# A Helical Minibinder Against an Acetyltransferase Surface

The surface this binder covers is a helix and its neighboring loops on an acetyltransferase family protein from Alphaproteobacteria. Hydrophobic side chains lie among charged ones, many of them arginines. The binder, 64 residues long, lays two helices across this patch.

Target sequence: MTPPQLTTDRLTLHVHRPQDWAELAAMWADPAVYMRIGGVARPPEDVWLRLLRSIGQWQAFGYGSWVVRTHDGAFVGEAGLLESRRAIEPPLAWPEAGWTLAPAQHGRGYAQEAMTAALDWAAAHGAPRTTCIIDPANAPSLRLAAKLGYEAVREASYHGRTVQVLERGVRD

Starting binder: MTEEQKRLKKEMVDAFEEAVEAENKLEESYYKAGGKLDKELFSAFASKLAIFFDKMDAYRSALN

Computed backbone of the complex, before any changes:
Amino acid sequence: MTPPQLTTDRLTLHVHRPQDWAELAAMWADPAVYMRIGGVARPPEDVWLRLLRSIGQWQAFGYGSWVVRTHDGAFVGEAGLLESRRAIEPPLAWPEAGWTLAPAQHGRGYAQEAMTAALDWAAAHGAPRTTCIIDPANAPSLRLAAKLGYEAVREASYHGRTVQVLERGVRD
Amino acid sequence: MTEEQKRLKKEMVDAFEEAVEAENKLEESYYKAGGKLDKELFSAFASKLAIFFDKMDAYRSALN
Repeated sequence: MTPPQLTTDRLTLHVHRPQDWAELAAMWADPAVYMRIGGVARPPEDVWLRLLRSIGQWQAFGYGSWVVRTHDGAFVGEAGLLESRRAIEPPLAWPEAGWTLAPAQHGRGYAQEAMTAALDWAAAHGAPRTTCIIDPANAPSLRLAAKLGYEAVREASYHGRTVQVLERGVRD
Repeated sequence: MTEEQKRLKKEMVDAFEEAVEAENKLEESYYKAGGKLDKELFSAFASKLAIFFDKMDAYRSALN
């Protein structure tokens, strides 16, 4: 299957490519990013394997994540769906949704714009219900999740930290 | 799909899930070690991904 490109008013969501590695690695090395997500920087070689894994998920499941750019090509971040199999009890019931943006791109409504497009696509292509996990101290991400239609369903422990588990999607 | 195509697709998906499990073990170890990347777990994740891409190639070849 060929992963789709999505286009919004300001953004292009495209499949991960090997040449995106440097910008992805720079984003995940930035404390403004990783301190809100796991609290530990990701080394470039780990980012590389995660990039390859992101490419592979499209083939395995027919949905996945995208690299997000402005229409003129500036890197914004990555967003979409992850088949994560997190070590969380009880297990996450639905595909995990997530977004991570470069710090220079925060505060512009880009995460909401990208995830609205991604989740609309997912609902039409076999993933109408999704979950996300968010640190309860991460108020900006919780506000964004609420704007996207997520509702908190429980708390869980993940890697010794409390996370909120939130779900989205029409049951009917 | 043919029976061979179904089998190859299942093998591809199973291999991806094994790679995800290896990724999760690496990630758990990474947090426990305060950000140190375990060489053996990293290599296991890389190996499982390589197997996945081999299975993907076999499946894609069988679609033609």

All structures and binding effects described here are computed, and none has been measured. Each variant changes a binder residue and is compared with the current lead, initially the starting design.

## 1. F53Y

The predicted effect of F53Y on affinity is strongly detrimental. In the binder's second helix, Phe53 rests against target Leu52 and Gly56. Tyrosine instead hydrogen-bonds to their backbone, which may be poor compensation for bringing a hydroxyl into a nonpolar contact.

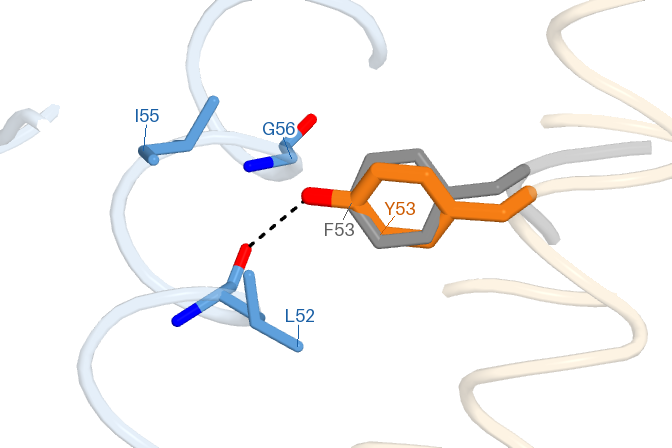
F53Y beside target Leu52, Ile55 and Gly56, with the old side chain gray, the new one orange and target residues blue. Each close-up shows one of several predicted models, with close polar atoms joined by dashes; some don't hold up in repeat predictions, and the text doesn't count them.

## 2. S29A

Placed in the current lead, S29A seems inconsequential for predicted binding. Neither serine nor alanine at this first-helix position keeps a steady contact with the target, so the hydroxyl is probably dispensable. Ser29 stays.

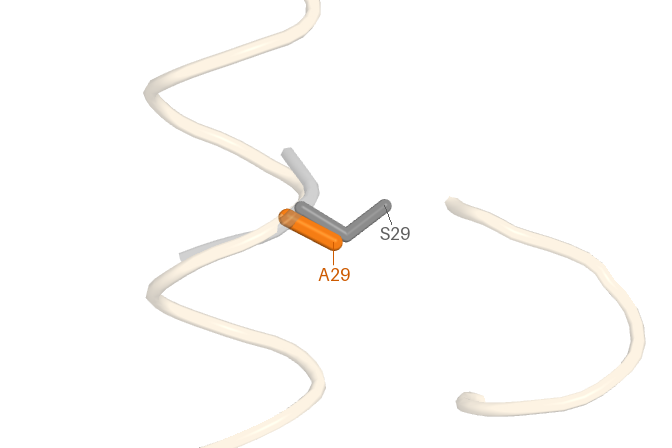
S29A, with no target residue near enough to be drawn.

## 3. E27Q

With E27Q, the design is predicted to be a far poorer binder. Glu27, in the first helix, forms a salt bridge with target Arg42. Glutamine has nearly the same shape but no charge, and the variant cannot be placed on the target with confidence, suggesting that the charge matters.

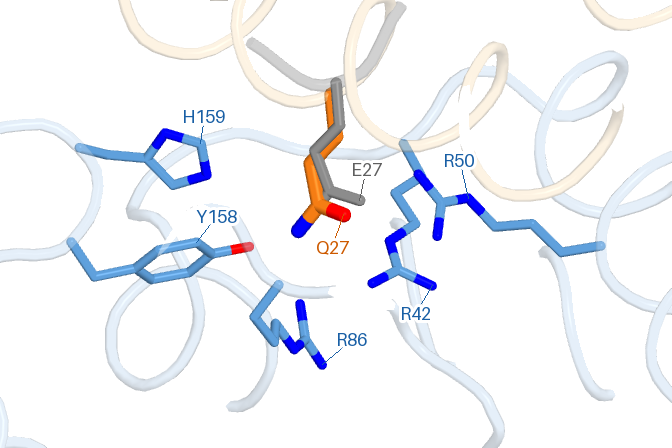
E27Q near target Arg42, Arg50 and Arg86.

## 4. E27N

The expected effect of E27N on affinity is severely detrimental. Asparagine is both neutral and shorter than the glutamate that pairs with target Arg42, and the binding geometry again becomes uncertain. Apparently neither amide can stand in for the carboxylate.

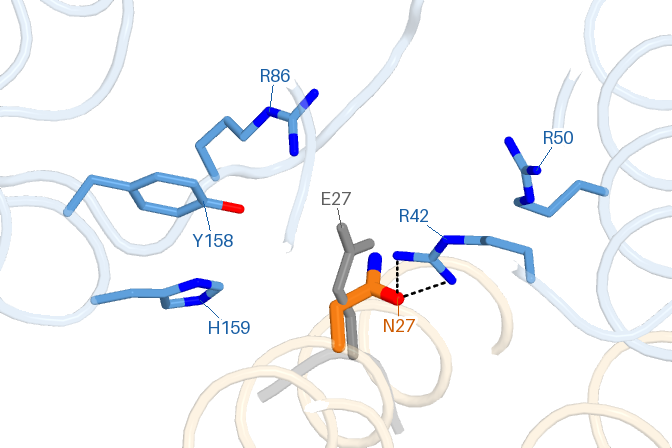
E27N near target Arg42, Arg50 and Arg86.

## 5. E23Q

In the current lead, E23Q appears highly unfavorable to modelled binding. Glu23, in the first helix, lies against target Arg53 and forms a salt bridge with it. Glutamine keeps the packing and makes a hydrogen bond instead, while binder Phe45 loses touch with Arg53. These modest shifts do not readily explain so large a drop.

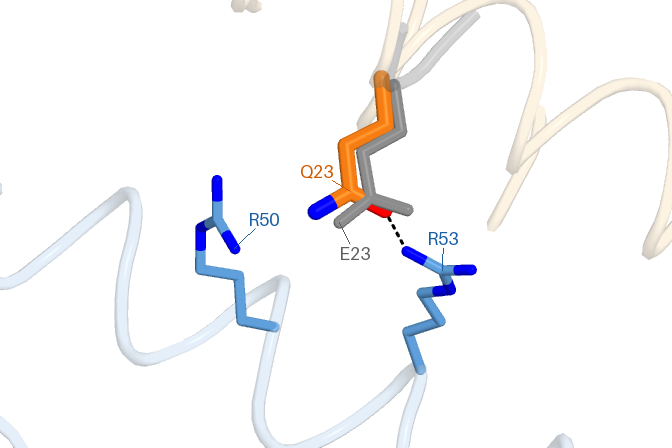
E23Q beside target Arg50 and Arg53.

## 6. L26N

L26N is predicted to give a better binder than the current lead. Leu26, in the first helix, only grazes target Asp46, whereas asparagine hydrogen-bonds to it. An amide plausibly suits this carboxylate better than a hydrocarbon does. Binder Tyr30 also bonds to Asp46, giving up target Val40 and the Ala41 backbone. This variant becomes the lead.

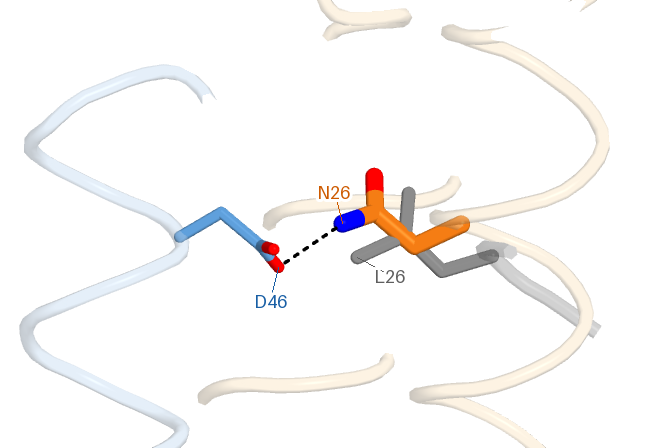
L26N beside target Asp46.

## 7. V20H

The computed effect of V20H on affinity is detrimental. Val20, in the first helix, fits against target Arg53, Ser84 and Arg85. Histidine keeps only Arg85, adding a bond to its backbone, and binder Asn24 loses its bond to the Ser84 backbone. The ring may be too bulky for this spot.

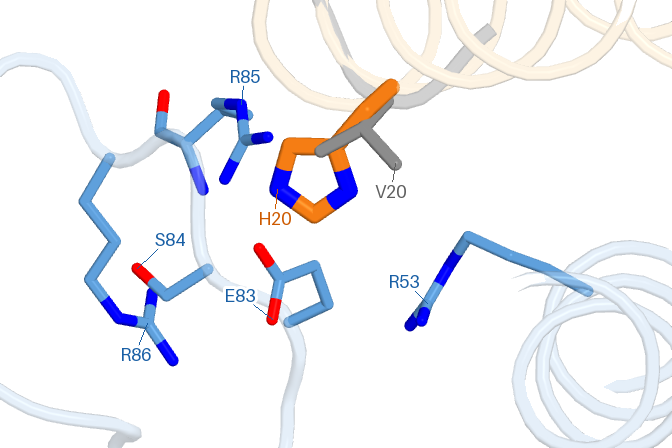
V20H among target Arg53, Ser84 and Arg85.

## 8. E27K

E27K seems very unfavorable to the lead's predicted binding. Glu27 now forms salt bridges with target Arg42 and Arg50, while lysine puts a positive charge near Arg50 and Arg86. Binder Tyr30 and Tyr31 also lose hydrogen bonds. Together with the amide variants, this points to a need for negative charge here.

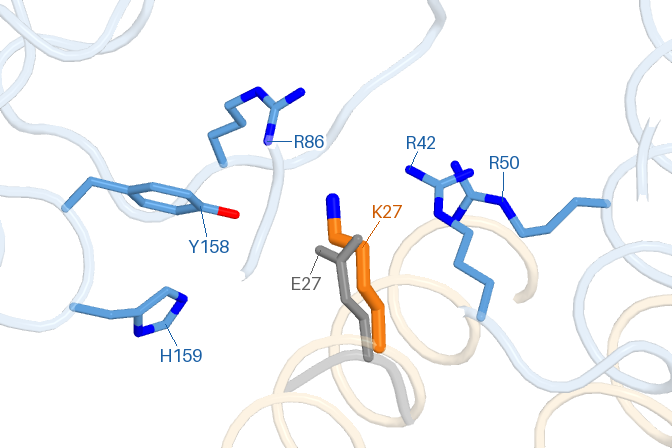
E27K near target Arg42, Arg50 and Arg86.

## 9. E28K

The E28K binder is expected to be on par with the current lead. Glutamate and lysine both lean on target His159 from the first helix, and binder Glu27 gains a hydrogen bond to that histidine. The contact appears indifferent to charge, and Glu28 stays.

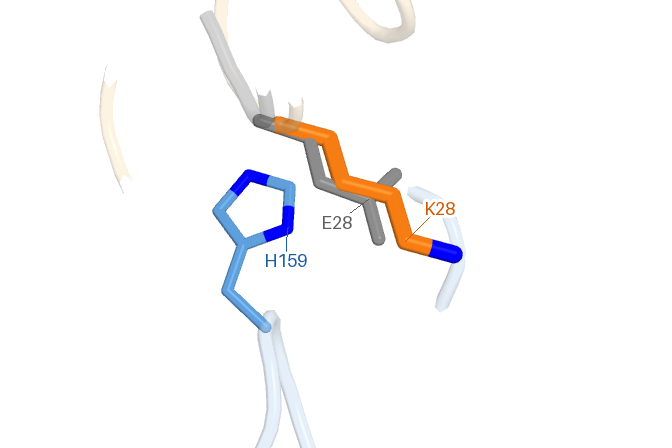
E28K beside target His159.

## 10. E23L

No effect on affinity is expected from E23L. In this lead, Glu23 forms salt bridges with target Arg50 and Arg53, and leucine simply packs against both. A new salt bridge between binder Glu21 and target Arg85 may offset the loss. The lead keeps Glu23.

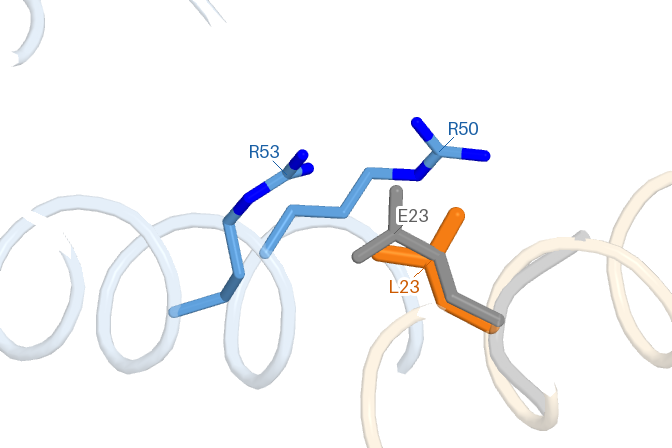
E23L beside target Arg50 and Arg53.

## 11. E23G

E23G appears to make little difference to modelled binding. Glycine gives up the salt bridges and scarcely reaches target Arg50 or Arg53, so the charge at position 23 seems dispensable in this lead. Glutamine was tested before L26N, which may matter, but the contacts leave the contrast unexplained. Glu23 stays.

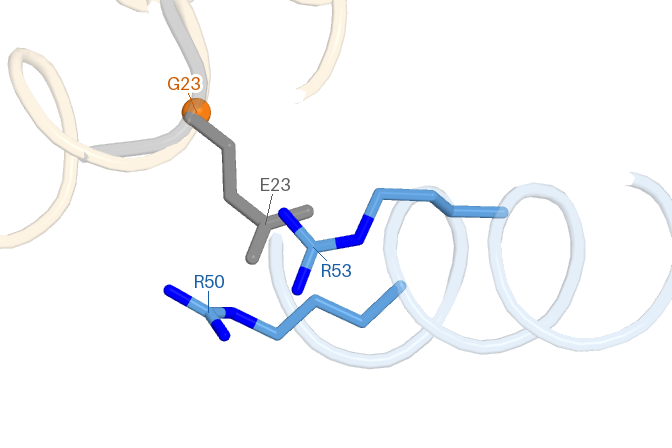
E23G near target Arg50 and Arg53.

## 12. L49F

L49F is predicted to make a much poorer binder. The binder's Leu49, in the second helix, nestles against the target's Leu49, Leu52 and Arg53. Phenylalanine loses the target's Leu49, and binder Tyr30 trades its bond to Asp46 for one to the Ala41 backbone. The larger ring probably disturbs how both helices sit.

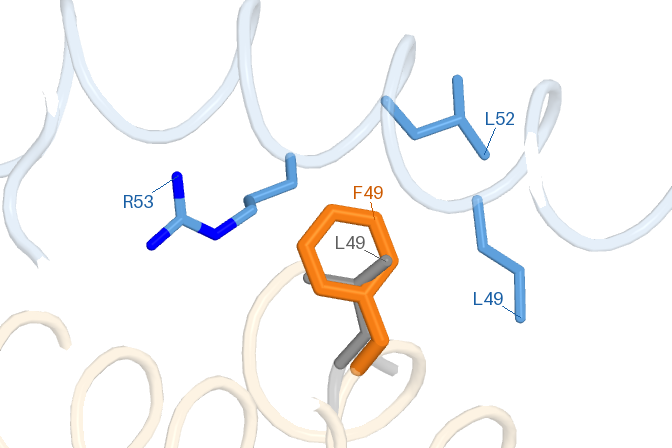
Binder L49F beside target Leu49, Leu52 and Arg53.

## 13. Y30D

The predicted effect of Y30D on affinity is strongly detrimental. Tyr30, in the first helix, covers target Arg42, Pro43 and Asp46 and hydrogen-bonds to Asp46 and Arg50. Aspartate forfeits these contacts and brings a negative charge close to Asp46. Lost packing and repulsion probably both contribute.

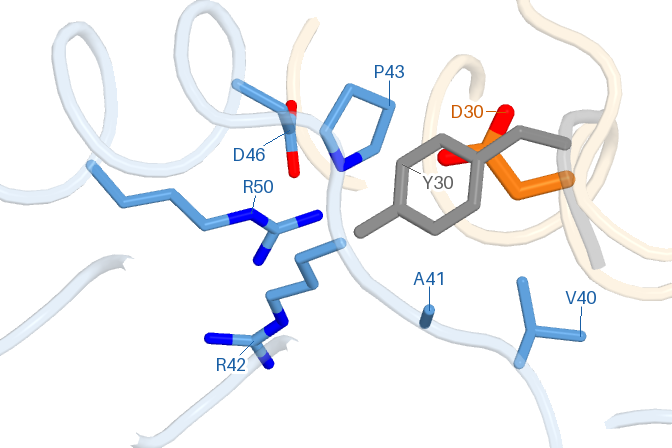
Y30D near target Arg42, Pro43, Asp46 and Arg50.

## 14. F42I

Placed in the lead, F42I seems neutral for computed binding. Phe42, in the second helix, lies on target Glu45 and Leu49, and isoleucine keeps both while also touching Asp46. Hydrophobic bulk appears sufficient without an aromatic ring. Phe42 stays.

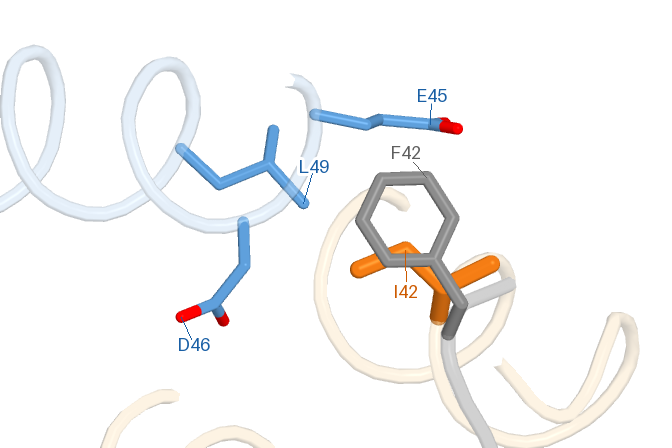
F42I beside target Glu45, Asp46 and Leu49.

## 15. E17L

With E17L, the binder is expected to improve on the current lead. Glu17, in the first helix, packs against target Arg85 and forms a salt bridge with it. Leucine surrenders the bridge but keeps the packing and reaches target Phe61. Extending the hydrophobic contact may be worth more than a presumably exposed ion pair. This variant becomes the lead.

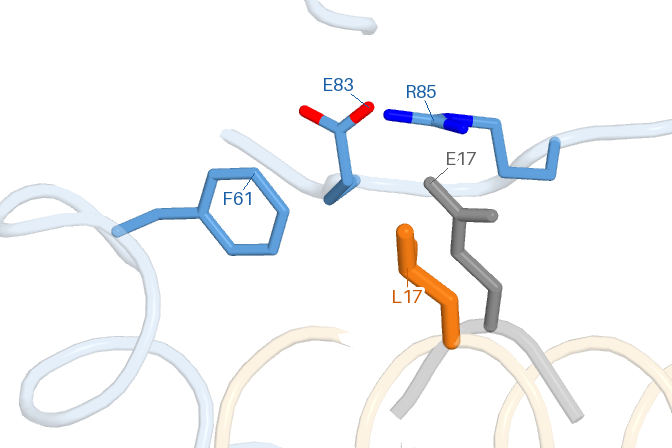
E17L beside target Phe61 and Arg85.

## 16. Y31E

Y31E is expected to leave affinity about the same. Tyr31, in the first helix, touches target Gly38, and glutamate touches both Gly38 and Val40, while binder Glu27 regains a salt bridge to Arg42. The ring seems unnecessary at this loop contact. Tyr31 stays.

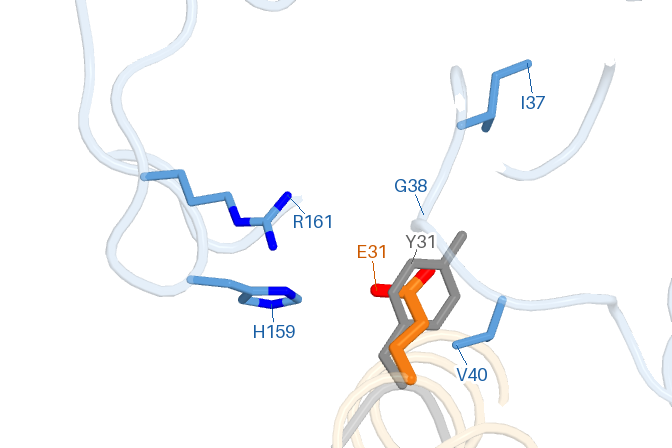
Y31E near target Gly38 and Val40.

## What the target asks of a binder

The best design overall carries E17L+L26N. It is predicted to bind far better than the starting design, with a confidently modelled interface.

Final binder: MTEEQKRLKKEMVDAFLEAVEAENKNEESYYKAGGKLDKELFSAFASKLAIFFDKMDAYRSALN

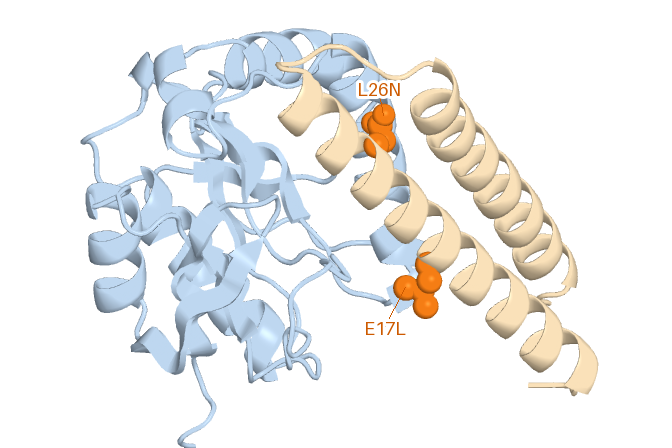
The final complex, with the target pale blue, the binder pale orange and the E17L+L26N side chains as orange spheres.

The predictions favor a hydrophobic face along the target helix, with leucine at binder position 49 and phenylalanine at 53. Leucine at 17 joins binder Val13 and Phe16, both untested, around target Phe61, and compact valine at 20 fits against Ser84 and Arg85.

The polar contacts they favor are specific: glutamate at 27 among the target's arginines, and asparagine at 26 and tyrosine at 30 to hydrogen-bond with target Asp46. Positions 28, 29, 31 and 42 tolerate the replacements tried, and 23 accepts leucine or glycine once Asn26 is present.

The predictions argue against a neutral or positive residue at 27, aspartate at 30, bulky rings at 20 or 49, a hydroxyl on the ring at 53 and, at least in the starting design, glutamine at 23.